Mutating an antibody Fv against a TrmB domain protein

The target is an archaeal protein containing a transcription regulator TrmB N-terminal domain.

Target sequence: MVSMEQVENDMARELMVSMDVIKVYMLLIRKGMLNAREIADELKIDISKVNDALSNLLRDGACIEINGRYEALNPRFAVTNMYRMLCLRMNREVKRNERIDGIASILEKVYDDARR

Starting Fv, with each chain numbered sequentially: VH: QVQLTESGPGLVAPSQSLSITCTVSGFSFTDGIDHWVRQPPGKGLEWLVVIWLDGDTDYNSALKSRLSISKDNSKSQVFLKMNSLQTDDTAMYYCARSFGNIYWGQGTTLTVSS VL: DIELTQSPATLSVTPGDSVSLSCRASQSVGSDLHWYQQKSHESPRLLIKYADELESGIPSRFSGSGSGTDFTLSINSVETEDFGMYFCQQSDDTPYTFGGGTKLEIK

Predicted starting complex, target first:
């Protein structure tokens, strides 16, 4: 049985990002568009760490910014984009990754359910 | 509890075709990344094929011309077909699913004999 | 195809011994290497996934290490139930491949 805690940990490991990045992304897919203060309040972490995480997500094509608010891209694209960017930074060939594909699909269901 | 169960014909004559079904139960998602793997008696494991979440497939290159994989997520079933069977295709055939975790079936025996 | 070479082919030990099994890949597989145990007439049993992640339900005397091309499965204080075949499998690139195995047997 796959828990969300396991998915988040696997995601952080496979994408080589901090748990702050994962937590910010997960909040955005569940709650929709939020600004940095709303994210910091909800996650109870320092706003400077939220801004660092948002910068990471923006750079890797996992979210977009509209007038100071941030919206997650669908995990099917966002998780794949983050993985592709990691491969490029590490000078590695981009190829199918079983764990990444599974994570993207699991999170897409969370994303879709939150928009119903 | 997740369970994968293979079912197939057991005994088949040379030159005929194989069809094996993997049925997935106890799994809270409707899909996964599905594989077929075989093991000839007393020998090692040989990976055959994967079907990815988007439906793309990759095959063992030595067997590609004889293999096909498909699935029906509405029935939680994964299918392996293999044409032009030979006696050295005799093996235990396993399905496996990767989706967060990795799950294996118990295997089904195929004997190819005249 | 990525070849996985396991050594030794056979390892004879007494219960209580600690052992290490080697798997070497013909090219880097990153951390996409998994370890299985297989006892006679049974399905493979996953022990370690992604080089060093212990599978749920597997005793902590099992551990994995390595990355790239060189990987090790360690068993601290072998128990009688541990005798059997051990093999590695890579999932870095298709076709996925398995090592030839190491037989762990009682001395």
């Amino acid at each position: 049985m796959v828990s969300m805690e396991q998915v988040e940990n696997d995601m952080a490991r496979e994408l080589m990002v901090s748990m702050d990045v994962i937590k910010v992304y997960m909040l955005l897919i569940r709650k929709g568009m939020l600004n940095a203060r709303e994210i910091a309040d909800e996650l109870k972490i320092d706003i400077s760490k939220v801004n660092d995480a948002l910068s990471n997500l923006l750079r890797d094509g996992a979210c977009i910014e509209i007038n100071g608010r941030y919206e997650a891209l669908n995990p099917r694209f966002a998780v794949t984009n983050m993985y592709r960017m990691l491969c490029l930074r590490m000078n590695r060939e981009v190829k199918r990754n079983e764990r990444i594909d599974g994570i993207a699909s699991i999170l897409e269901k969370v994303y879709d359910d939150a928009r119903r | 509890q997740v369970q994968l169960t293979e079912s197939g014909p057991g005994l088949v004559a040379p030159s005929q075709s194989l069809s094996i079904t993997c049925t997935v139960s106890g799994f809270s998602f409707t899909d996964g990344i599905d594989h077929w793997v075989r093991q000839p008696p007393g020998k090692g494991l040989e990976w055959l094929v994967v079907i990815w979440l988007d439906g793309d497939t990759d095959y063992n290159s030595a067997l590609k011309s004889r293999l096909s994989i498909s699935k029906d997520n509405s029935k939680s079933q994964v299918f392996l077909k293999m044409n032009s069977l030979q006696t050295d295709d005799t093996a235990m055939y396993y399905c496996a699913r990767s989706f967060g975790n990795i799950y294996w079936g118990q295997g089904t025996t195929l004997t190819v004999s005249s | 195809d990525i070849e996985l070479t396991q050594s030794p082919a056979t390892l004879s030990v007494t219960p209580g011994d600690s052992v290490s099994l080697s798997c070497r890949a013909s090219q880097s597989v990153g951390s996409d290497l998994h370890w299985y145990q297989q006892k006679s007439h049974e399905s493979p049993r996953l022990l370690i996934k992604y080089a060093d992640e212990l599978e749920s339900g597997i005793p902590s005397r099992f551990s994995g290490s390595g990355s790239g091309t060189d990987f090790t499965l360690s068993i601290n204080s072998v128990e009688t139930e541990d005798f059997g075949m051990y093999f590695c499998q890579q999932s870095d690139d298709t076709p996925y491949t398995f090592g030839g195995g190491t037989k762990l047997e009682i001395k």

All structures and outcomes here are computed predictions, and none comes from an experiment.

What does light Y96K do in CDR-L3, where the tyrosine lies against target E98 and hydrogen-bonds to it? The variant is superior to the starting design by the score and becomes the running best. The lysine forms a salt bridge with E98, and light D93 gains one with target K95. A positive charge probably suits the glutamate better than a neutral hydroxyl does.

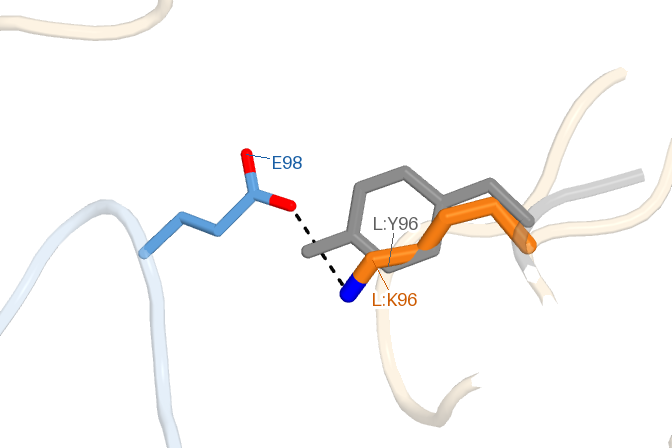
Light Y96K with target E98, showing the old side chain in gray, the new one in orange and target residues in blue. These views use one predicted model apiece and draw its polar contacts as dashes; the discussion ignores those that don't recur across predictions.

How does light D32N fare, given that this CDR-L1 aspartate sits near the like charge of target E14? The score is essentially unchanged, and the running best stands. The asparagine only grazes target N97. Any repulsion it relieves seems to have been mild.

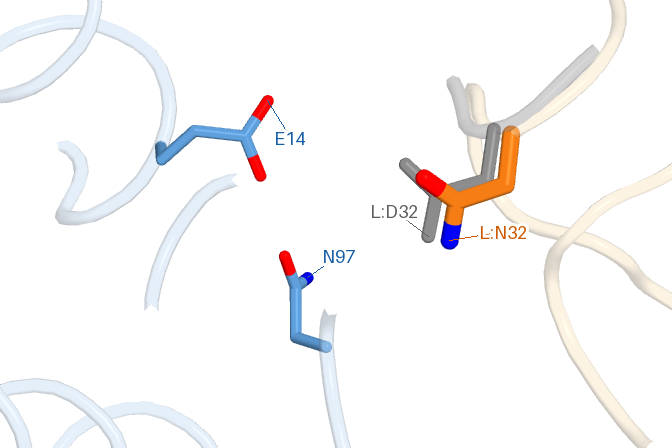
Light D32N with target E14 and N97.

What comes of heavy I33G + light D52I, when the CDR-H1 isoleucine rests against target E98 and the CDR-L2 aspartate forms a salt bridge with target R13? This variant is far inferior by the score. The glycine hardly reaches E98, and the new isoleucine finds no lasting partner. The binder shifts, gaining backbone hydrogen bonds but losing the bond from heavy H35 to E98 and contacts with target D101 and S105. Either mutation could be responsible.

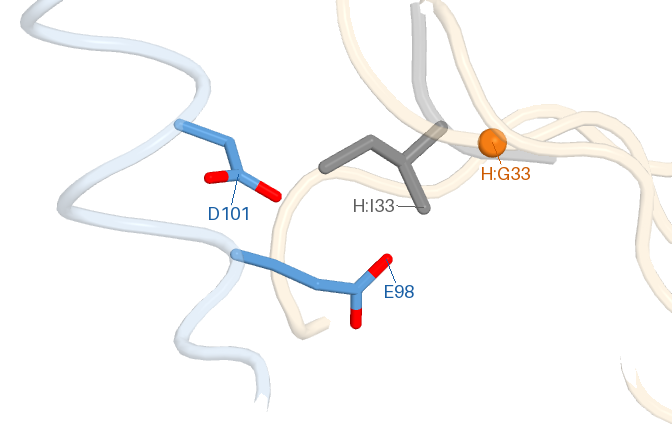
Heavy I33G with target E98 and D101.

What about heavy F99V in CDR-H3, where the ring covers target G102, S105 and I106? By the score it is inferior to the running best. Valine keeps only I106, and light D93 lets go of target K95, although heavy L53 picks up S105. The short, branched side chain probably covers too little of this helix.

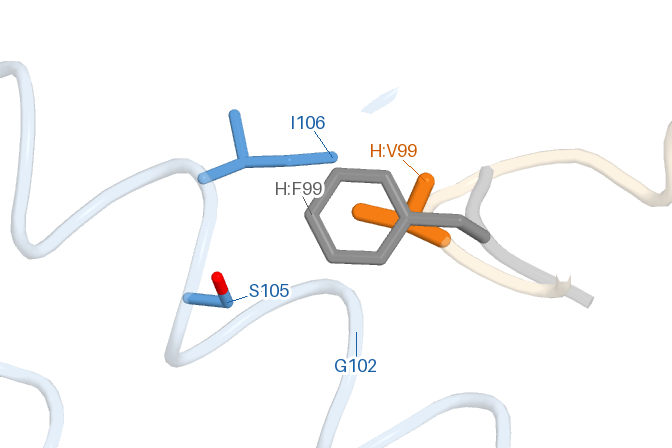
Heavy F99V with target G102, S105 and I106.

Does light D92E matter, lengthening a CDR-L3 acid that pairs with target K95? It leaves the score about level and is not kept. Glutamate makes the same salt bridge, so the flexible lysine apparently accommodates either length.

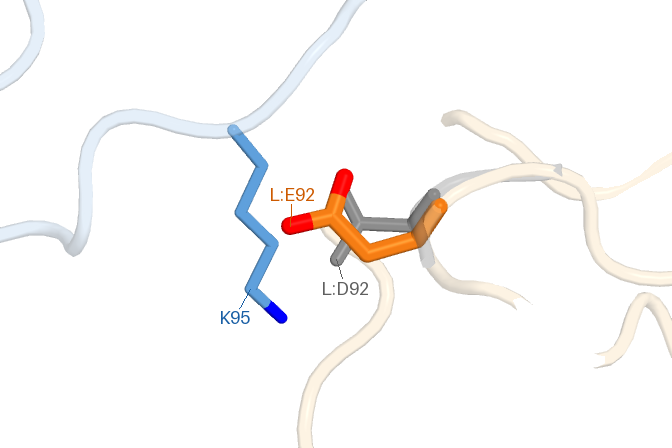
Light D92E with target K95.

What happens with heavy I33G alone, removing the side chain that lies against target E98? The result is far inferior by the score. The binder shifts again, heavy H35 loses its bond to E98, and heavy F29 and L53 part from target I106 and D101. This mutation is therefore enough to cause a large drop, though the effect of light D52I remains unknown.

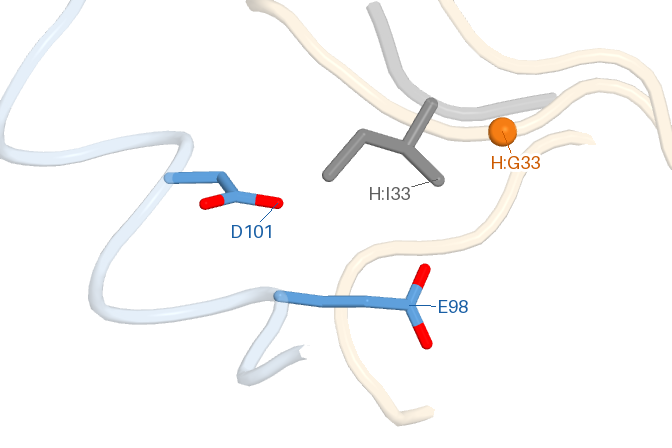
Heavy I33G with target E98 and D101.

How does CDR-H2 take heavy L53Y + D56Q, where the leucine touches target D101 and the aspartate forms a salt bridge with target R96? The score places the pair far below the running best. The tyrosine hydrogen-bonds to target R76 and touches D101 and S105, while the glutamine holds R96 by only a hydrogen bond. Heavy F29 also leaves target I106. The lost charge pair or the bulkier ring may outweigh the added contacts, but the two cannot be separated.

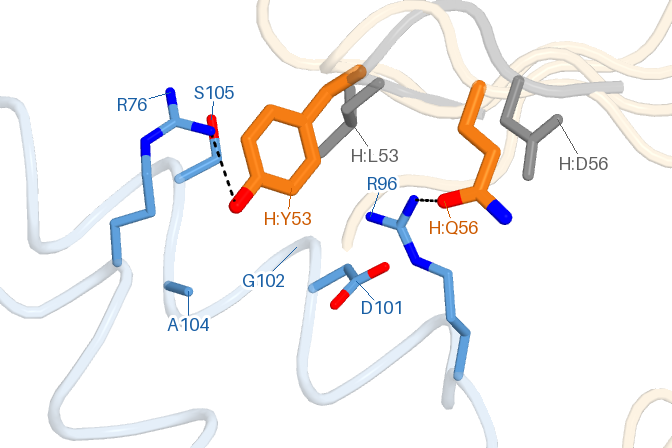
Heavy L53Y + D56Q with target R76, R96, D101 and S105.

And heavy F99L + G100L in CDR-H3, where the phenylalanine covers target G102, S105 and I106 and the glycine skims target V2, D10 and I106? This pair is superior by the score and joins light K96 in the running best. Heavy L99 retains G102 and I106, while heavy L100 nestles among target V2, V7, R99, G102, I103 and I106. Heavy N101 hydrogen-bonds to target Q6, and light K49 no longer sits near the like charge of R99. Filling a largely hydrophobic patch is a plausible reason, though this variant cannot divide the credit.

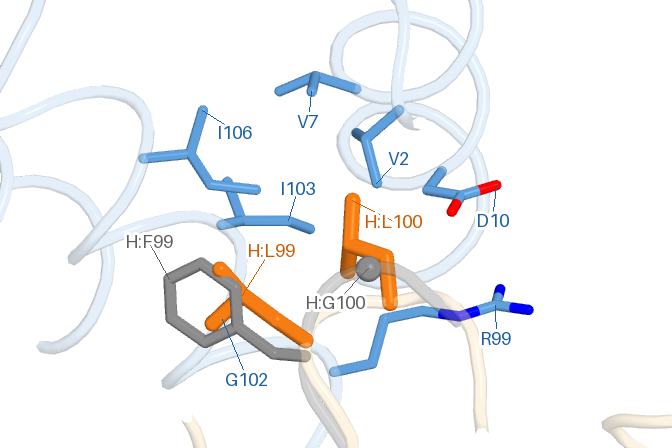
Heavy F99L + G100L with target V2, V7, R99, G102, I103 and I106.

What is the effect of heavy W52E, replacing a CDR-H2 ring that lies against target R96 and E98? It proves inferior by the score. The glutamate gains a salt bridge with R96 but sits close to the negative charges of target E98 and D101, and heavy H35 and S98 both lose their hydrogen bonds to E98. A neutral ring probably fits this mix of charges better than an acid.

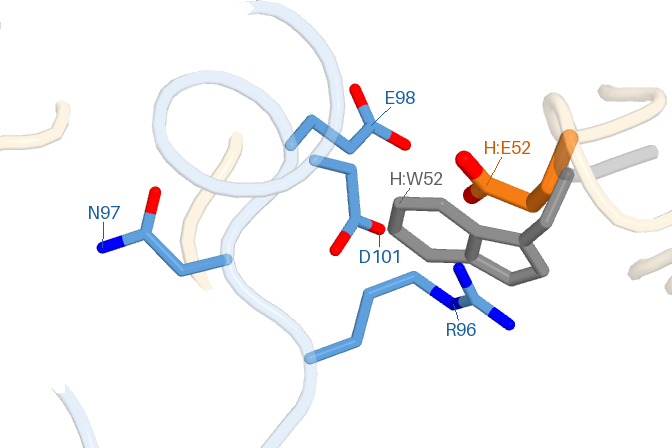
Heavy W52E with target R96, E98 and D101.

With the CDR-H3 leucines present, how does heavy I33G fare, again removing the side chain beside target E98? Once more the variant is far inferior by the score. Glycine scarcely meets E98, and heavy F29 and L53 lose target I106 and D101. Those losses suggest that the isoleucine also supports the neighboring loop residues, perhaps by limiting backbone flexibility.

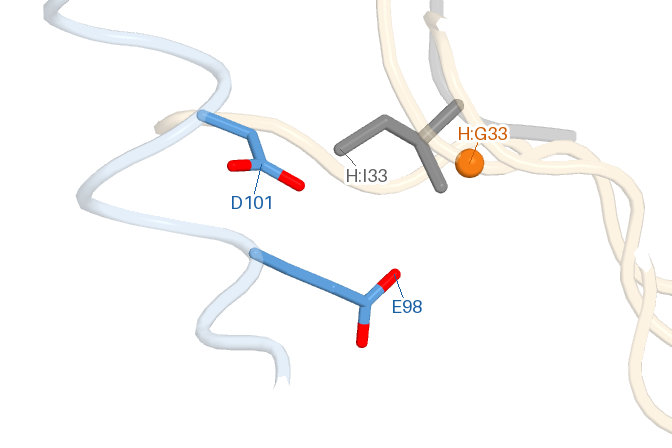
Heavy I33G with target E98 and D101.

And light D32N on this running best, where the aspartate still lies near target E14? The score hardly moves, so the aspartate stays. The asparagine has no consistent target contact, and removing the charge again seems to count for little.

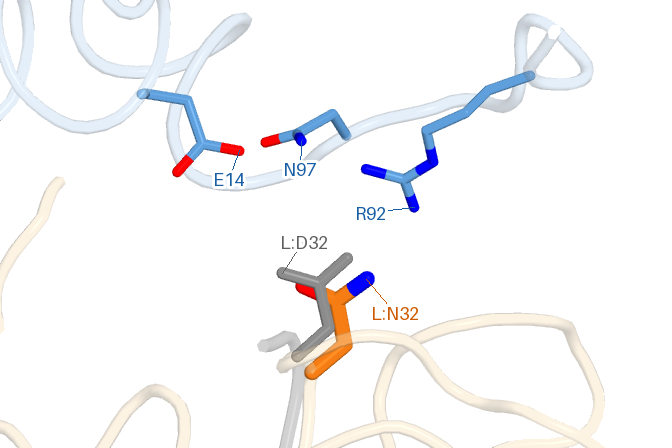
Light D32N with target E14, R92 and N97.

What follows from heavy L53R + D56R, at the positions that touch target D101 and pair with target R96? By the score, the variant is far inferior. Heavy R53 hydrogen-bonds to target S105 instead of pairing with D101, and heavy R56 sets a positive charge beside R96. Turning attraction into repulsion is a likely cost. Both CDR-H2 double mutations give up that salt bridge, but both also replace the leucine, so the cause remains uncertain.

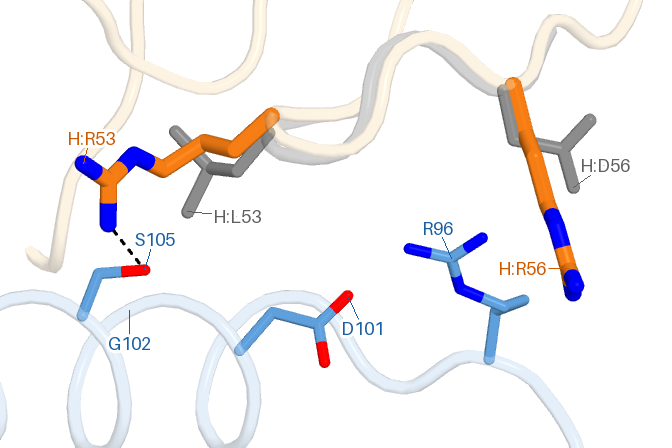
Heavy L53R + D56R with target R96, D101, G102 and S105.

What does light D92Q change, taking the charge from a salt bridge with target K95? The variant is about even by the score and is not adopted. Glutamine makes only glancing contact with K95, and light K96 loses its salt bridge with target E98. The contacts do not explain why these losses cost so little.

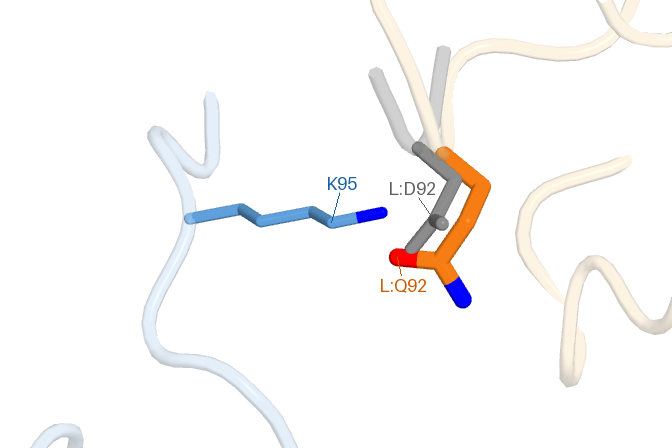
Light D92Q with target K95.

How about light G30Y, at a CDR-L1 glycine with no regular target contact? The score rates it superior, and it is carried into the running best. The tyrosine lies against target M90 and R92, and that arginine now forms salt bridges with light D32 and D92. Heavy L99 loses target G102, and light K96 loses its bridge to target E98. The ring probably extends the interface and holds the arginine near the two acids.

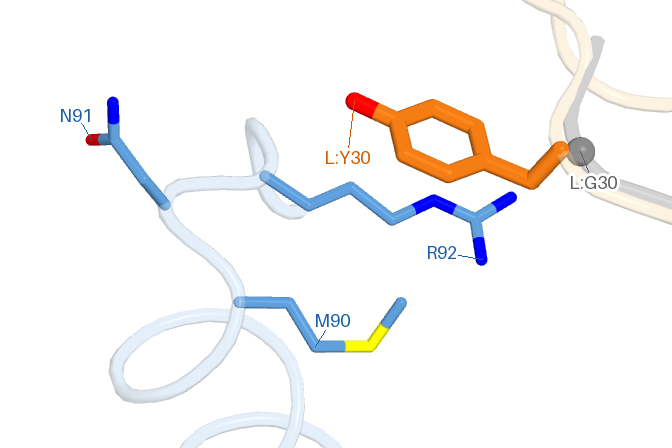
Light G30Y with target M90, N91 and R92.

What of light D93L, where the CDR-L3 aspartate both touches target K95 and pairs with its charge? The score shows no real difference, and the running best remains. Leucine keeps the contact without the salt bridge, while light K96 regains its bridge to target E98. Light D92 may be enough to satisfy K95.

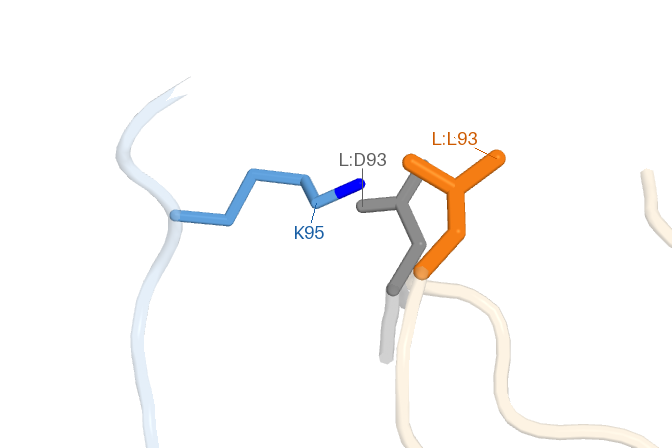
Light D93L with target K95.

What does heavy L100G do, removing the leucine that sits among target V7, R99, G102, I103 and I106? This reversion is inferior by the score. Glycine only brushes target V2 and I106, heavy F29 loses V2, and heavy N101 loses its bond to target Q6, although heavy L99 recovers G102. Because L99 is retained, the comparison shows that L100 contributes in its own right, probably by filling the hydrophobic patch.

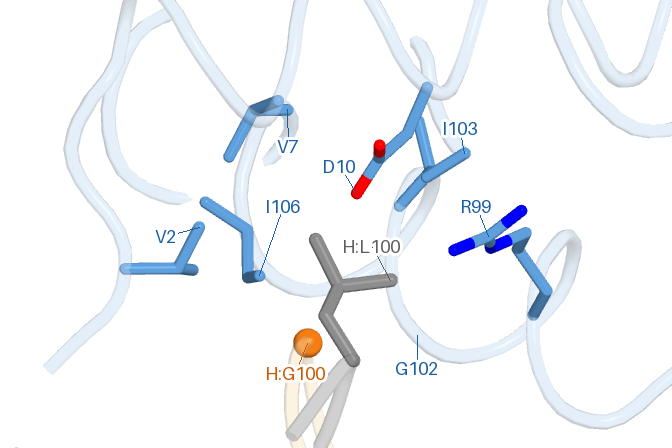
Heavy L100G with target V2, V7, R99, G102, I103 and I106.

The best design overall carries light G30Y + Y96K and heavy F99L + G100L. It is far superior to the start by the score, and its interface is predicted with confidence.

Final sequence: VH: QVQLTESGPGLVAPSQSLSITCTVSGFSFTDGIDHWVRQPPGKGLEWLVVIWLDGDTDYNSALKSRLSISKDNSKSQVFLKMNSLQTDDTAMYYCARSLLNIYWGQGTTLTVSS VL: DIELTQSPATLSVTPGDSVSLSCRASQSVYSDLHWYQQKSHESPRLLIKYADELESGIPSRFSGSGSGTDFTLSINSVETEDFGMYFCQQSDDTPKTFGGGTKLEIK

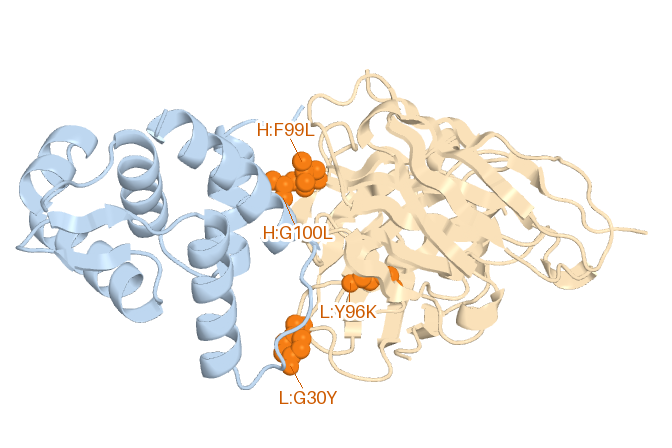
The final complex, with the target in pale blue, the binder in pale orange and the side chains that differ from the start as orange spheres.

So what does this target want from a binder? The predictions favor hydrophobic bulk in CDR-H3: leucine at heavy 100 against target V7, I103 and I106, and phenylalanine or leucine rather than valine at heavy 99. They also favor tyrosine at light 30, against target M90 and R92. Around target E98, they favor keeping heavy I33 and W52, with heavy H35 and S98 supplying hydrogen bonds. Lysine is preferred to tyrosine at light 96, although its salt bridge is absent from the final model.

Acids meet the target's basic residues: heavy D54 and D56 at R96, light D52 and E53 at R13, light D32 and D92 at R92, and light D92 and D93 at K95. Either acid at K95 could be replaced singly with little predicted effect, but light 32 and 92 were varied only before Y30 arrived and they paired with R92. The predictions argue against glycine at heavy 33 or 100, glutamate at heavy 52, and replacing heavy L53 and D56 together with larger neutral or positive side chains.